# Nanobody variants against a bacterial DUF4160 domain-containing protein

Target, the DUF4160 domain-containing protein: MPSLFQIGSYKVFFWSNENNEPIHVHISKGKPAANATKVWLTSGGGCVLANNNGKIPQKELNELLEIIAAQYFLICSEWKEHFCTEEIAYYC

Starting binder, a 116-residue nanobody: QLQLVESGGGLVQAGGSLRLSCTASGSTGNMGWFRQGPGKEREFVAVITSSGGMSYYVDSVKGRFTISRDNAKNTLYLQMNSLKSEDTAVYYCAAASIPYGAYHYWGKGTRVTVSS

Predicted complex (target, then binder):
Amino acid sequence: MPSLFQIGSYKVFFWSNENNEPIHVHISKGKPAANATKVWLTSGGGCVLANNNGKIPQKELNELLEIIAAQYFLICSEWKEHFCTEEIAYYC
Amino acid sequence: QLQLVESGGGLVQAGGSLRLSCTASGSTGNMGWFRQGPGKEREFVAVITSSGGMSYYVDSVKGRFTISRDNAKNTLYLQMNSLKSEDTAVYYCAAASIPYGAYHYWGKGTRVTVSS
């Protein structure tokens, strides 16, 4: 499981077995969990919330989405490298 | 169109400090600093959210640099302490104009030279 970065107690990551999925990341507070909050990277260069199953408070979630959008190119680069692909599929 | 103007660059001795500013012509979303050293590609330095509530730094500057913003003045700051020669670069201000959007607006940069 690649950990991309950490902000305070929040970890941003993607699971290592998602190589046929549209590009996305998860956010967890502390240890990564199967029901972590999910965020899609968009083809337009930002991100959008898929679900908040991790129940992150809305104010903090909004802040984390801004950081994820700011790290768009880092995330894309890590995704391509991890899944050995030059093409990224987007959910939206 | 949104315009970003950086200032505060200059020549400084290793171990010294500098404060960069970036003034935006209007309201912005998240803002960040990037830098490009001699012969290197542009790299991420730091980002701060639109509210100022969260920030994130590249590992090489953590503990030395502090990003902040004053939304009343549409101004972004980078306080750079304990400067090293590898911090020598042109520093660029960047901004997103839409929620959770990519950086579409960039300043022309301000040069920082750290001498040993």
């Amino acid at each position: 499981m690649p950990s991309l970065f950490q902000i305070g107690s929040y970890k941003v990551f993607f699971w290592s077995n998602e190589n046929n999925e549209p590009i996305h990341v998860h956010i967890s507070k502390g240890k990564p969990a199967a029901n972590a909050t999910k965020v899609w990277l968009t083809s337009g260069g930002g991100c959008v919330l898929a679900n908040n199953n991790g129940k992150i408070p809305q104010k903090e979630l909004n802040e984390l989405l801004e950081i994820i959008a700011a790290q768009y190119f880092l995330i894309c680069s890590e995704w391509k490298e991890h899944f050995c692909t030059e093409e990224i599929a987007y959910y939206c | 169109q949104l315009q970003l103007v950086e200032s505060g660059g200059g020549l400084v001795q290793a171990g010294g400090s500098l404060r960069l500013s970036c003034t935006a012509s209007g309201s912005t979303g998240n803002m960040g600093w990037f830098r490009q050293g001699p012969g290197k590609e542009r790299e991420f330095v730091a980002v701060i959210t639109s509210s100022g509530g969260m920030s994130y730094y590249v590992d090489s500057v953590k503990g030395r640099f502090t990003i902040s913003r004053d939304n009343a003045k549409n101004t972004l700051y980078l306080q750079m302490n304990s400067l090293k020669s590898e911090d020598t670069a042109v520093y660029y201000c960047a901004a997103a104009s839409i929620p959770y959007g990519a950086y579409h607006y960039w300043g022309k940069g301000t040069r920082v030279t750290v001498s040993s």

The site comprised the target's helical stretch from E60 to F73 and nearby strand residues, including F5, G45 and C47. Numbering is sequential along each chain and follows no antibody scheme.

Structures and outcomes alike were computed, with no lab measurement behind any call. Each candidate carried one binder mutation on the template, the best design so far, and only improvements were carried forward.

## Y to F at position 100

The predicted outcome of Y to F at position 100 was no real change in target engagement. F100 lost the hydrogen bond to target N62 but kept the backbone pairing with C47 and the packing against C47, N62, L65 and E66. The hydroxyl appeared dispensable.

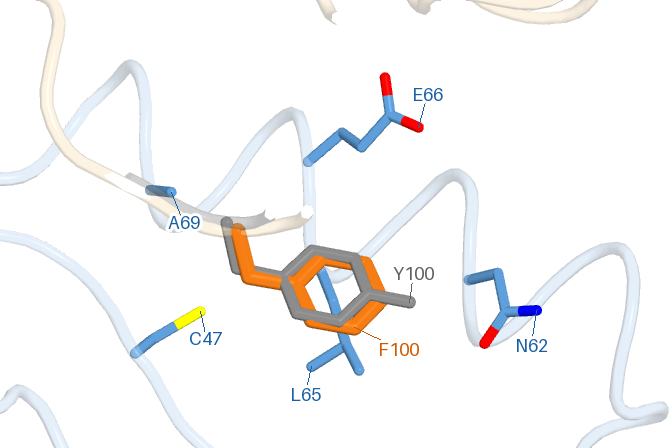
Y to F at position 100, with the old side chain gray, the new one orange and target C47, N62, L65, E66 and A69 blue. These views use one predicted model apiece and draw its polar contacts as dashes; some don't hold up in repeat predictions, and the text doesn't count them.

## S to L at position 55

For S to L at position 55, the computed change in binding was a decrease. S55 had only grazed target I7, and L55 made no consistent contact. So small a difference did not explain the loss.

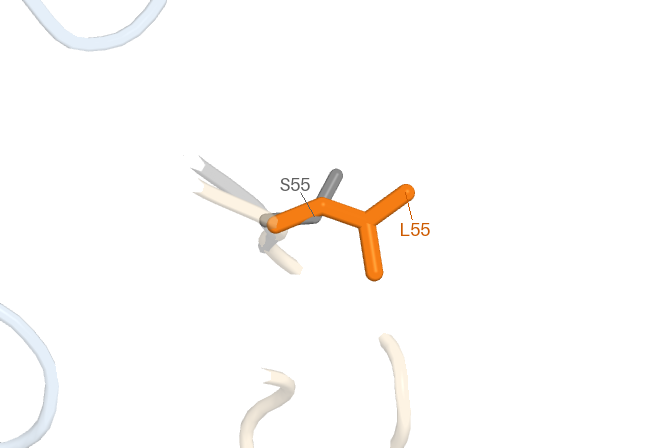
S to L at position 55, with no target residue near enough to draw.

## Y to L at position 56

The candidate with Y to L at position 56 showed improved predicted binding and became the template. L56 kept tyrosine's packing against target F5 and Q71 and added I67, while binder M54 reached target I7. A smaller, branched side chain probably fitted this largely nonpolar patch better than the ring had.

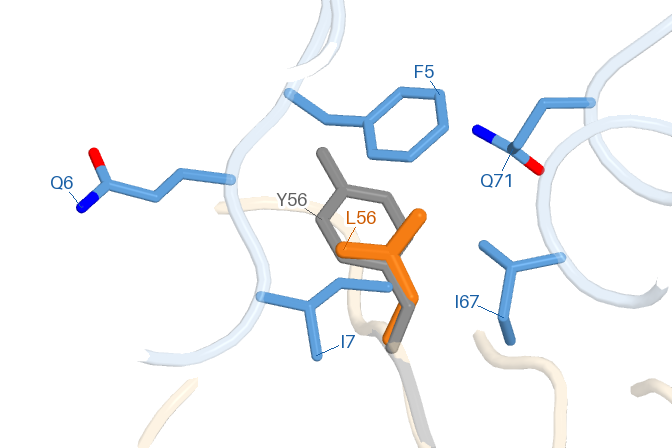
Y to L at position 56, with target F5, I7, I67 and Q71.

## N to Q at position 30

With N to Q at position 30, predicted affinity held. N30 had lightly touched target E66 and A70, whereas the longer Q30 rested against E66. Elsewhere, binder M54 gained target I67, and binder A102 lost its backbone hydrogen bond to target G45, changes that may have offset each other.

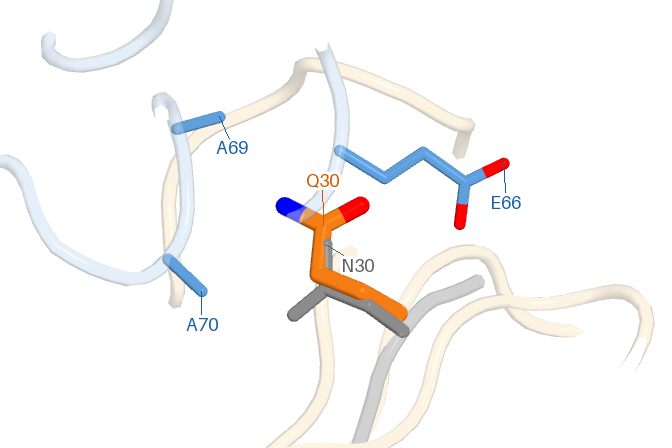
N to Q at position 30, with target E66, A69 and A70.

## S to H at position 51

For modelled binding, S to H at position 51 was inconsequential. Serine's hydrogen bond to target E63 disappeared, and histidine found no lasting contact, suggesting that this bond contributed little alone.

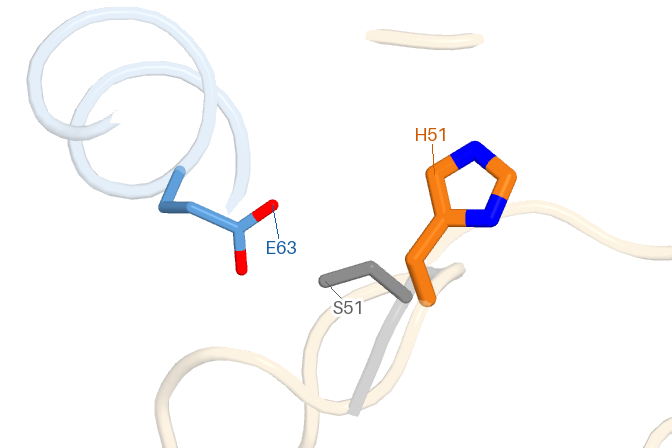
S to H at position 51, with target E63.

## G to S at position 53

The computed outcome of G to S at position 53 was essentially unchanged engagement. Glycine had skimmed target E63, and serine formed a hydrogen bond to it. Such bonds compete with water, which may have limited the benefit.

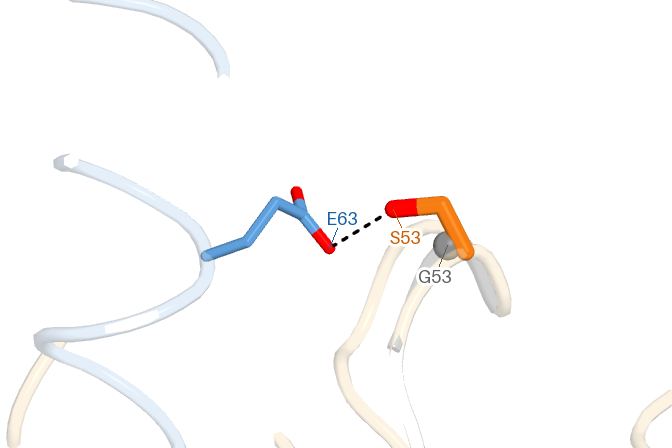
G to S at position 53, with target E63.

## G to H at position 101

For G to H at position 101, the predicted change in binding was an increase, and H101 joined L56 in the template. Glycine had only brushed target G45, G46 and A69, whereas histidine lay against G45 and G46. These target glycines leave their backbone accessible, which plausibly suited a flat ring.

Neighbouring contacts shifted too. Binder A102 traded its packing on target G45 for Y72 and F73, and binder Y100 lost its hydrogen bond to target N62.

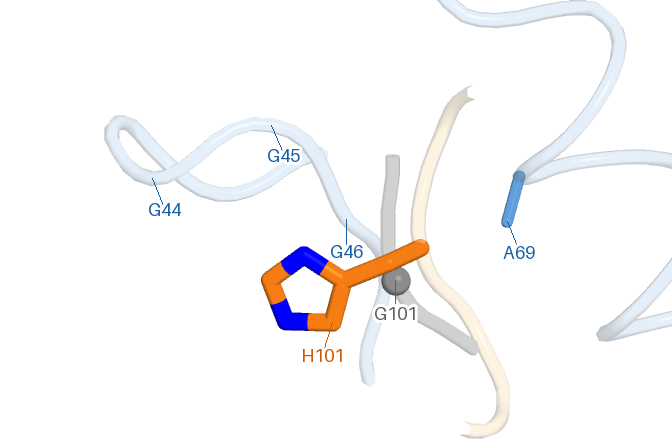
G to H at position 101, with target G44, G45, G46 and A69.

## T to S at position 49

The candidate with T to S at position 49 showed about the same predicted binding. Serine kept the hydrogen bond to target E63 but, lacking threonine's methyl group, lost the packing against E63, E66 and I67. New contacts may have compensated: binder G53 and Y100 hydrogen-bonded to target E63 and N62, respectively, and binder M54 met target Y10, although binder A102 lost target F73.

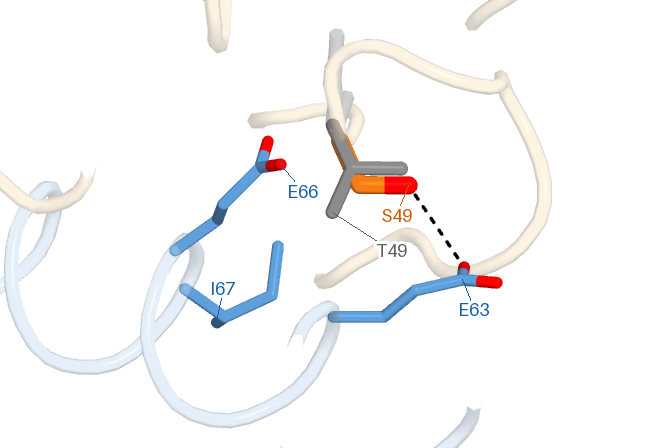
T to S at position 49, with target E63, E66 and I67.

## T to N at position 49

When T to N at position 49 went into the binder, expected affinity held. Asparagine still lay against target E63 and E66, but lost I67 and hydrogen-bonded to E66 instead of E63. The position seemed to accept a compact polar residue with either bonding partner.

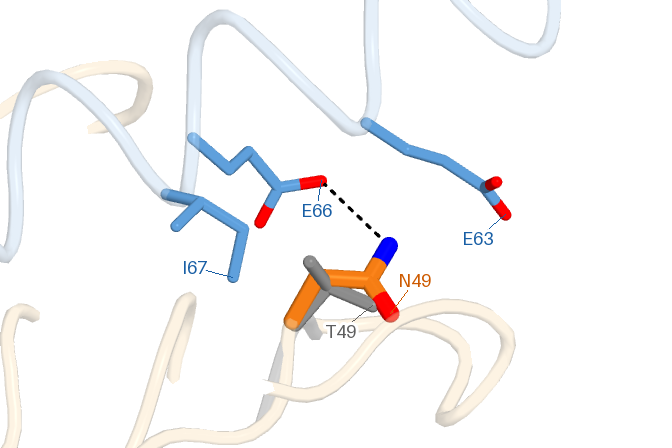
T to N at position 49, with target E63, E66 and I67.

## G to S at position 53, alongside H101

On the template containing H101, G to S at position 53 was again neutral for predicted binding. Serine once more turned a faint contact with target E63 into a hydrogen bond, while binder M54 exchanged target E60 for I67.

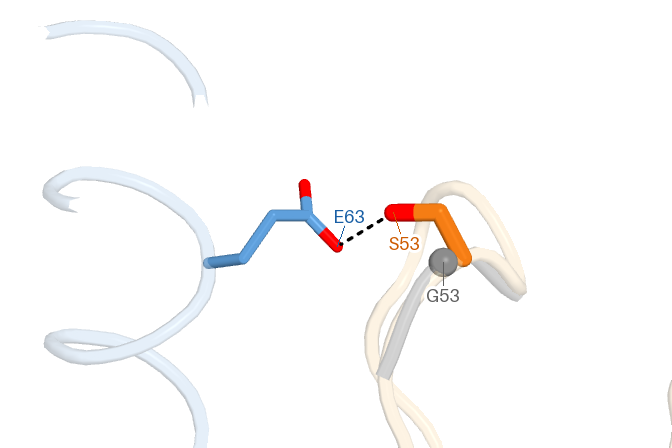
G to S at position 53, shown with target E63.

## Y to F at position 103

The modelled outcome of Y to F at position 103 was no appreciable change in engagement. Both rings sat against target A70, a contact with no evident need for a hydroxyl. Binder N30 gained a hydrogen bond to the backbone of target E66, without apparent benefit.

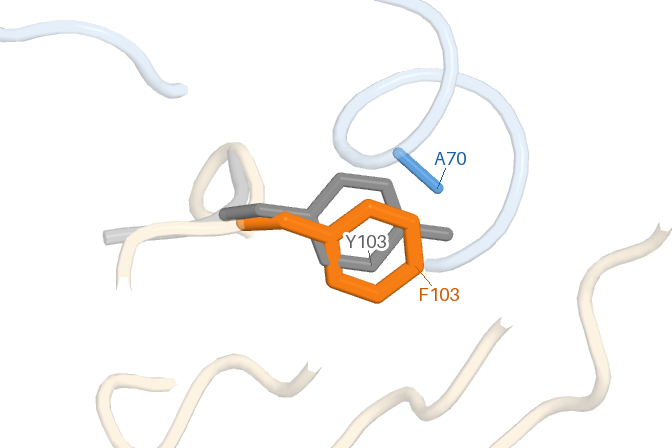
Y to F at position 103, with target A70.

## T to K at position 49

For T to K at position 49, the predicted change in binding was a large decrease. T49 had nestled among target E63, E66 and I67, hydrogen-bonding to E63, but the lysine candidate could not be placed reliably on the target. Although its charge complemented the glutamates, lysine was probably too long for the space.

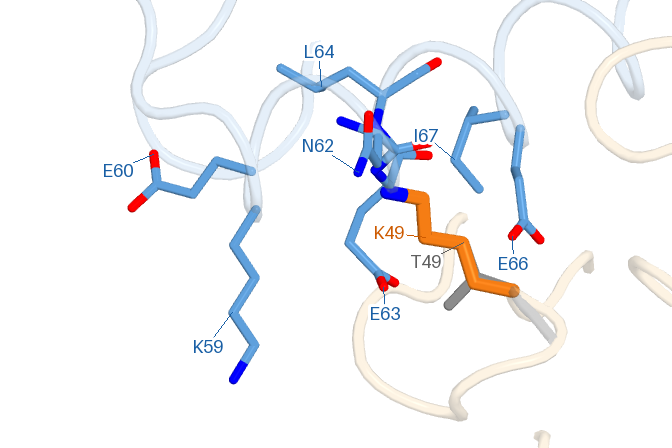
T to K at position 49, laid onto the template's pose, with target residues including E63, E66 and I67.

## T to H at position 49

The candidate with T to H at position 49 showed sharply reduced predicted binding. No dependable bound arrangement emerged, so what replaced threonine's contacts with target E63, E66 and I67 was unknown. With serine and asparagine tolerated, and lysine and histidine not, a size limit was the likeliest explanation.

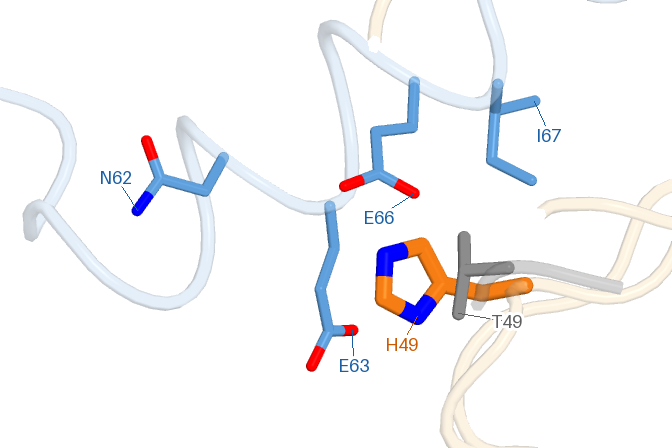
T to H at position 49, with target N62, E63, E66 and I67.

## Y to K at position 100

With Y to K at position 100, computed affinity stayed about level. Lysine lost the backbone pairing with target C47 and replaced packing on N62 with a hydrogen bond. It still lay against L65 and E66, its long carbon chain perhaps standing in for the ring, and binder P99 also met target E66.

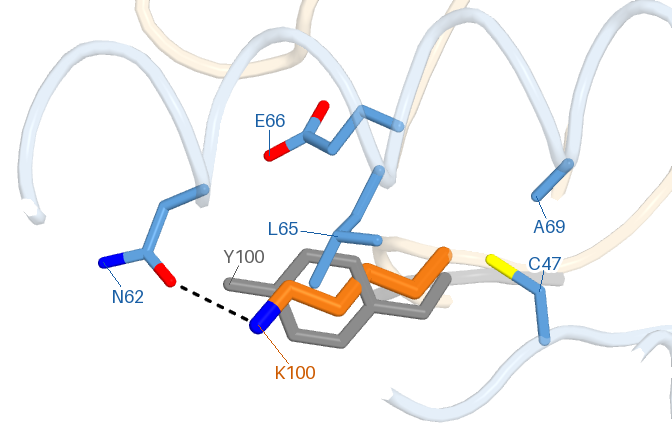
Y to K at position 100, with target C47, N62, L65 and E66.

## Y to M at position 100

For predicted binding, Y to M at position 100 made little difference. Methionine reproduced tyrosine's backbone hydrogen bond to target C47 and its packing against N62, L65 and E66, again suggesting that an aromatic ring was optional.

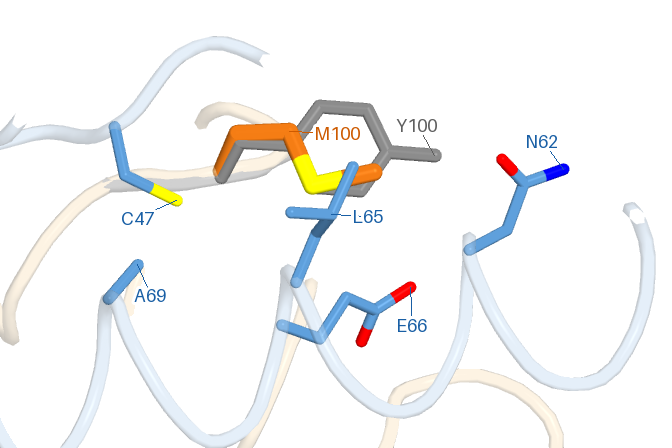
Y to M at position 100, with target C47, N62, L65 and E66.

## S to N at position 55

The expected outcome of S to N at position 55 was much the same engagement. Like serine, asparagine grazed target I7, and it added only a glancing contact with I67.

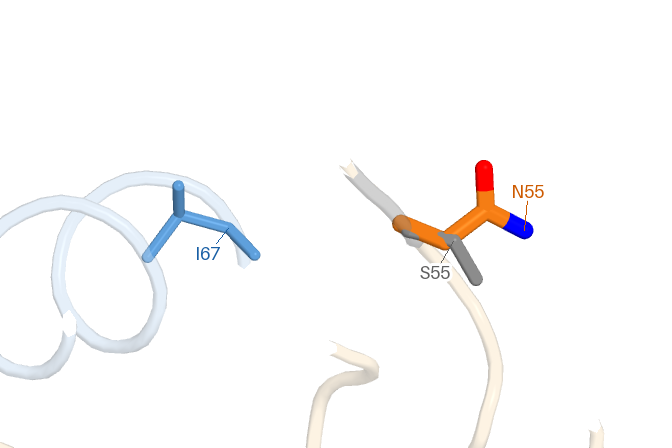
S to N at position 55, with target I67.

## G to K at position 53

For G to K at position 53, the computed change in binding was negligible. Lysine, like glycine, scarcely reached target E63 and formed no salt bridge despite the opposite charges. Binder M54 swapped target E60 for I67.

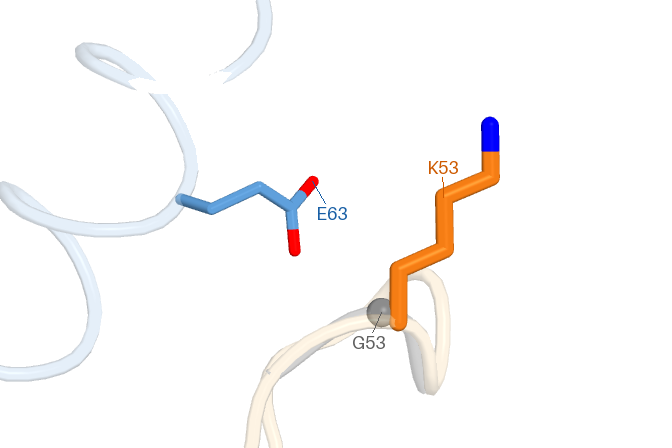
G to K at position 53, with target E63.

## S to K at position 55

The candidate with S to K at position 55 showed essentially unchanged modelled binding. Both residues only brushed target I7. Since lysine was tolerated, size alone seemed unlikely to explain the earlier loss with leucine; this peripheral position may have preferred polar residues.

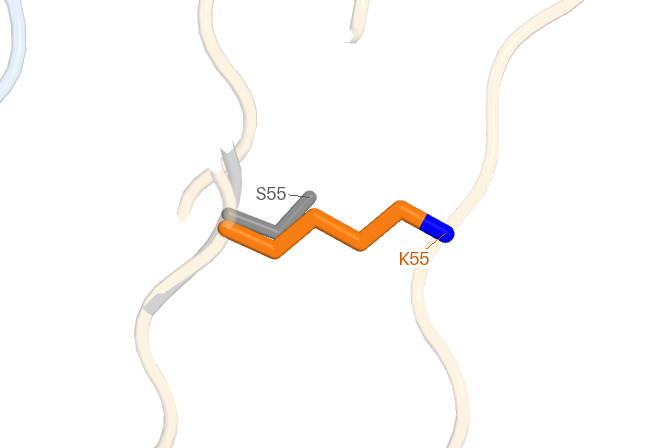
S to K at position 55, with no target residue near enough to draw.

## A to Y at position 102

When A to Y at position 102 went into the binder, predicted affinity rose, and the candidate became the template. Tyrosine kept alanine's backbone hydrogen bond to target G45 and its packing against Y72 and F73, and added A70. Binder N30 also gained a hydrogen bond to the backbone of target E66. The larger ring probably covered more of this hydrophobic, partly aromatic surface.

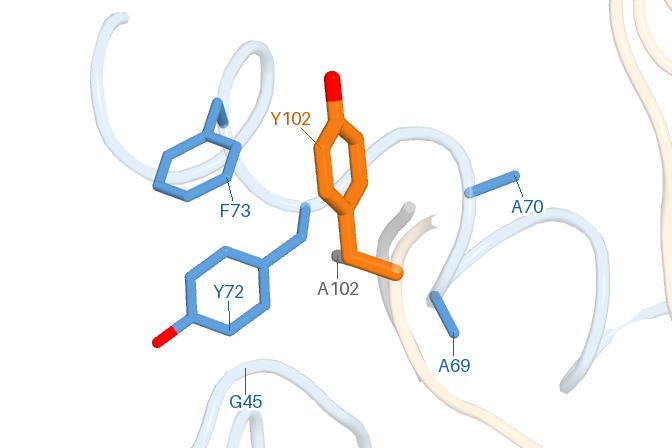
A to Y at position 102, with target G45, A70, Y72 and F73.

## The final design

The best design combined Y to L at position 56, G to H at position 101 and A to Y at position 102. Its predicted binding was far better than that of the starting binder, and its interface was modelled with confidence.

Final sequence: QLQLVESGGGLVQAGGSLRLSCTASGSTGNMGWFRQGPGKEREFVAVITSSGGMSLYVDSVKGRFTISRDNAKNTLYLQMNSLKSEDTAVYYCAAASIPYHYYHYWGKGTRVTVSS

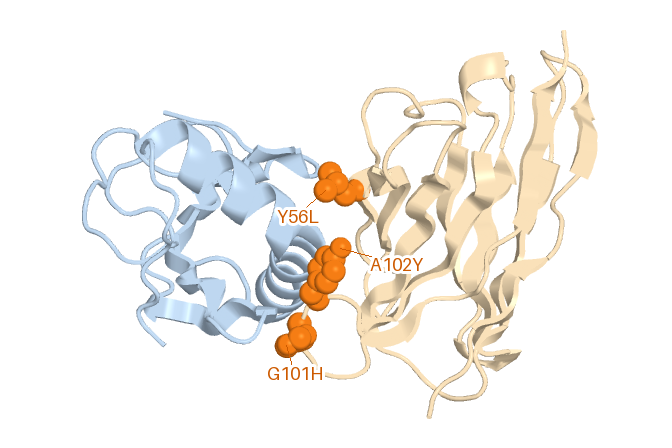
The whole final complex, with the target pale blue, the binder pale orange and the side chains that differ from the start as orange spheres.

## What this target wants from a binder

The predictions favored added packing at three binder positions: a branched aliphatic side chain at 56 against target F5, I67 and Q71; histidine at 101 over target G44 to G46, with a hydrogen bond to the G44 backbone; and tyrosine at 102 against target A70, Y72 and F73, its backbone paired with G45. Only one replacement was tried at each, so other side chains might also serve.

They also favored a compact polar residue at binder position 49, beside target E63, E66 and I67. Position 100 accepted Y, F, M or K, all long enough to lie against target L65 and E66, and position 103 accepted Y or F against target A70. Binder F44, V47 and M54 supplied further packing, and S50 hydrogen-bonded to target E66, but none of these four was varied.

Adding or removing a single hydrogen bond to target E63 from binder position 53 or 51 changed little, and no lysine improved predicted binding despite the acidic helix. The mutations to avoid, according to the predictions, were leucine at position 55 and, above all, bulky residues such as lysine or histidine at position 49.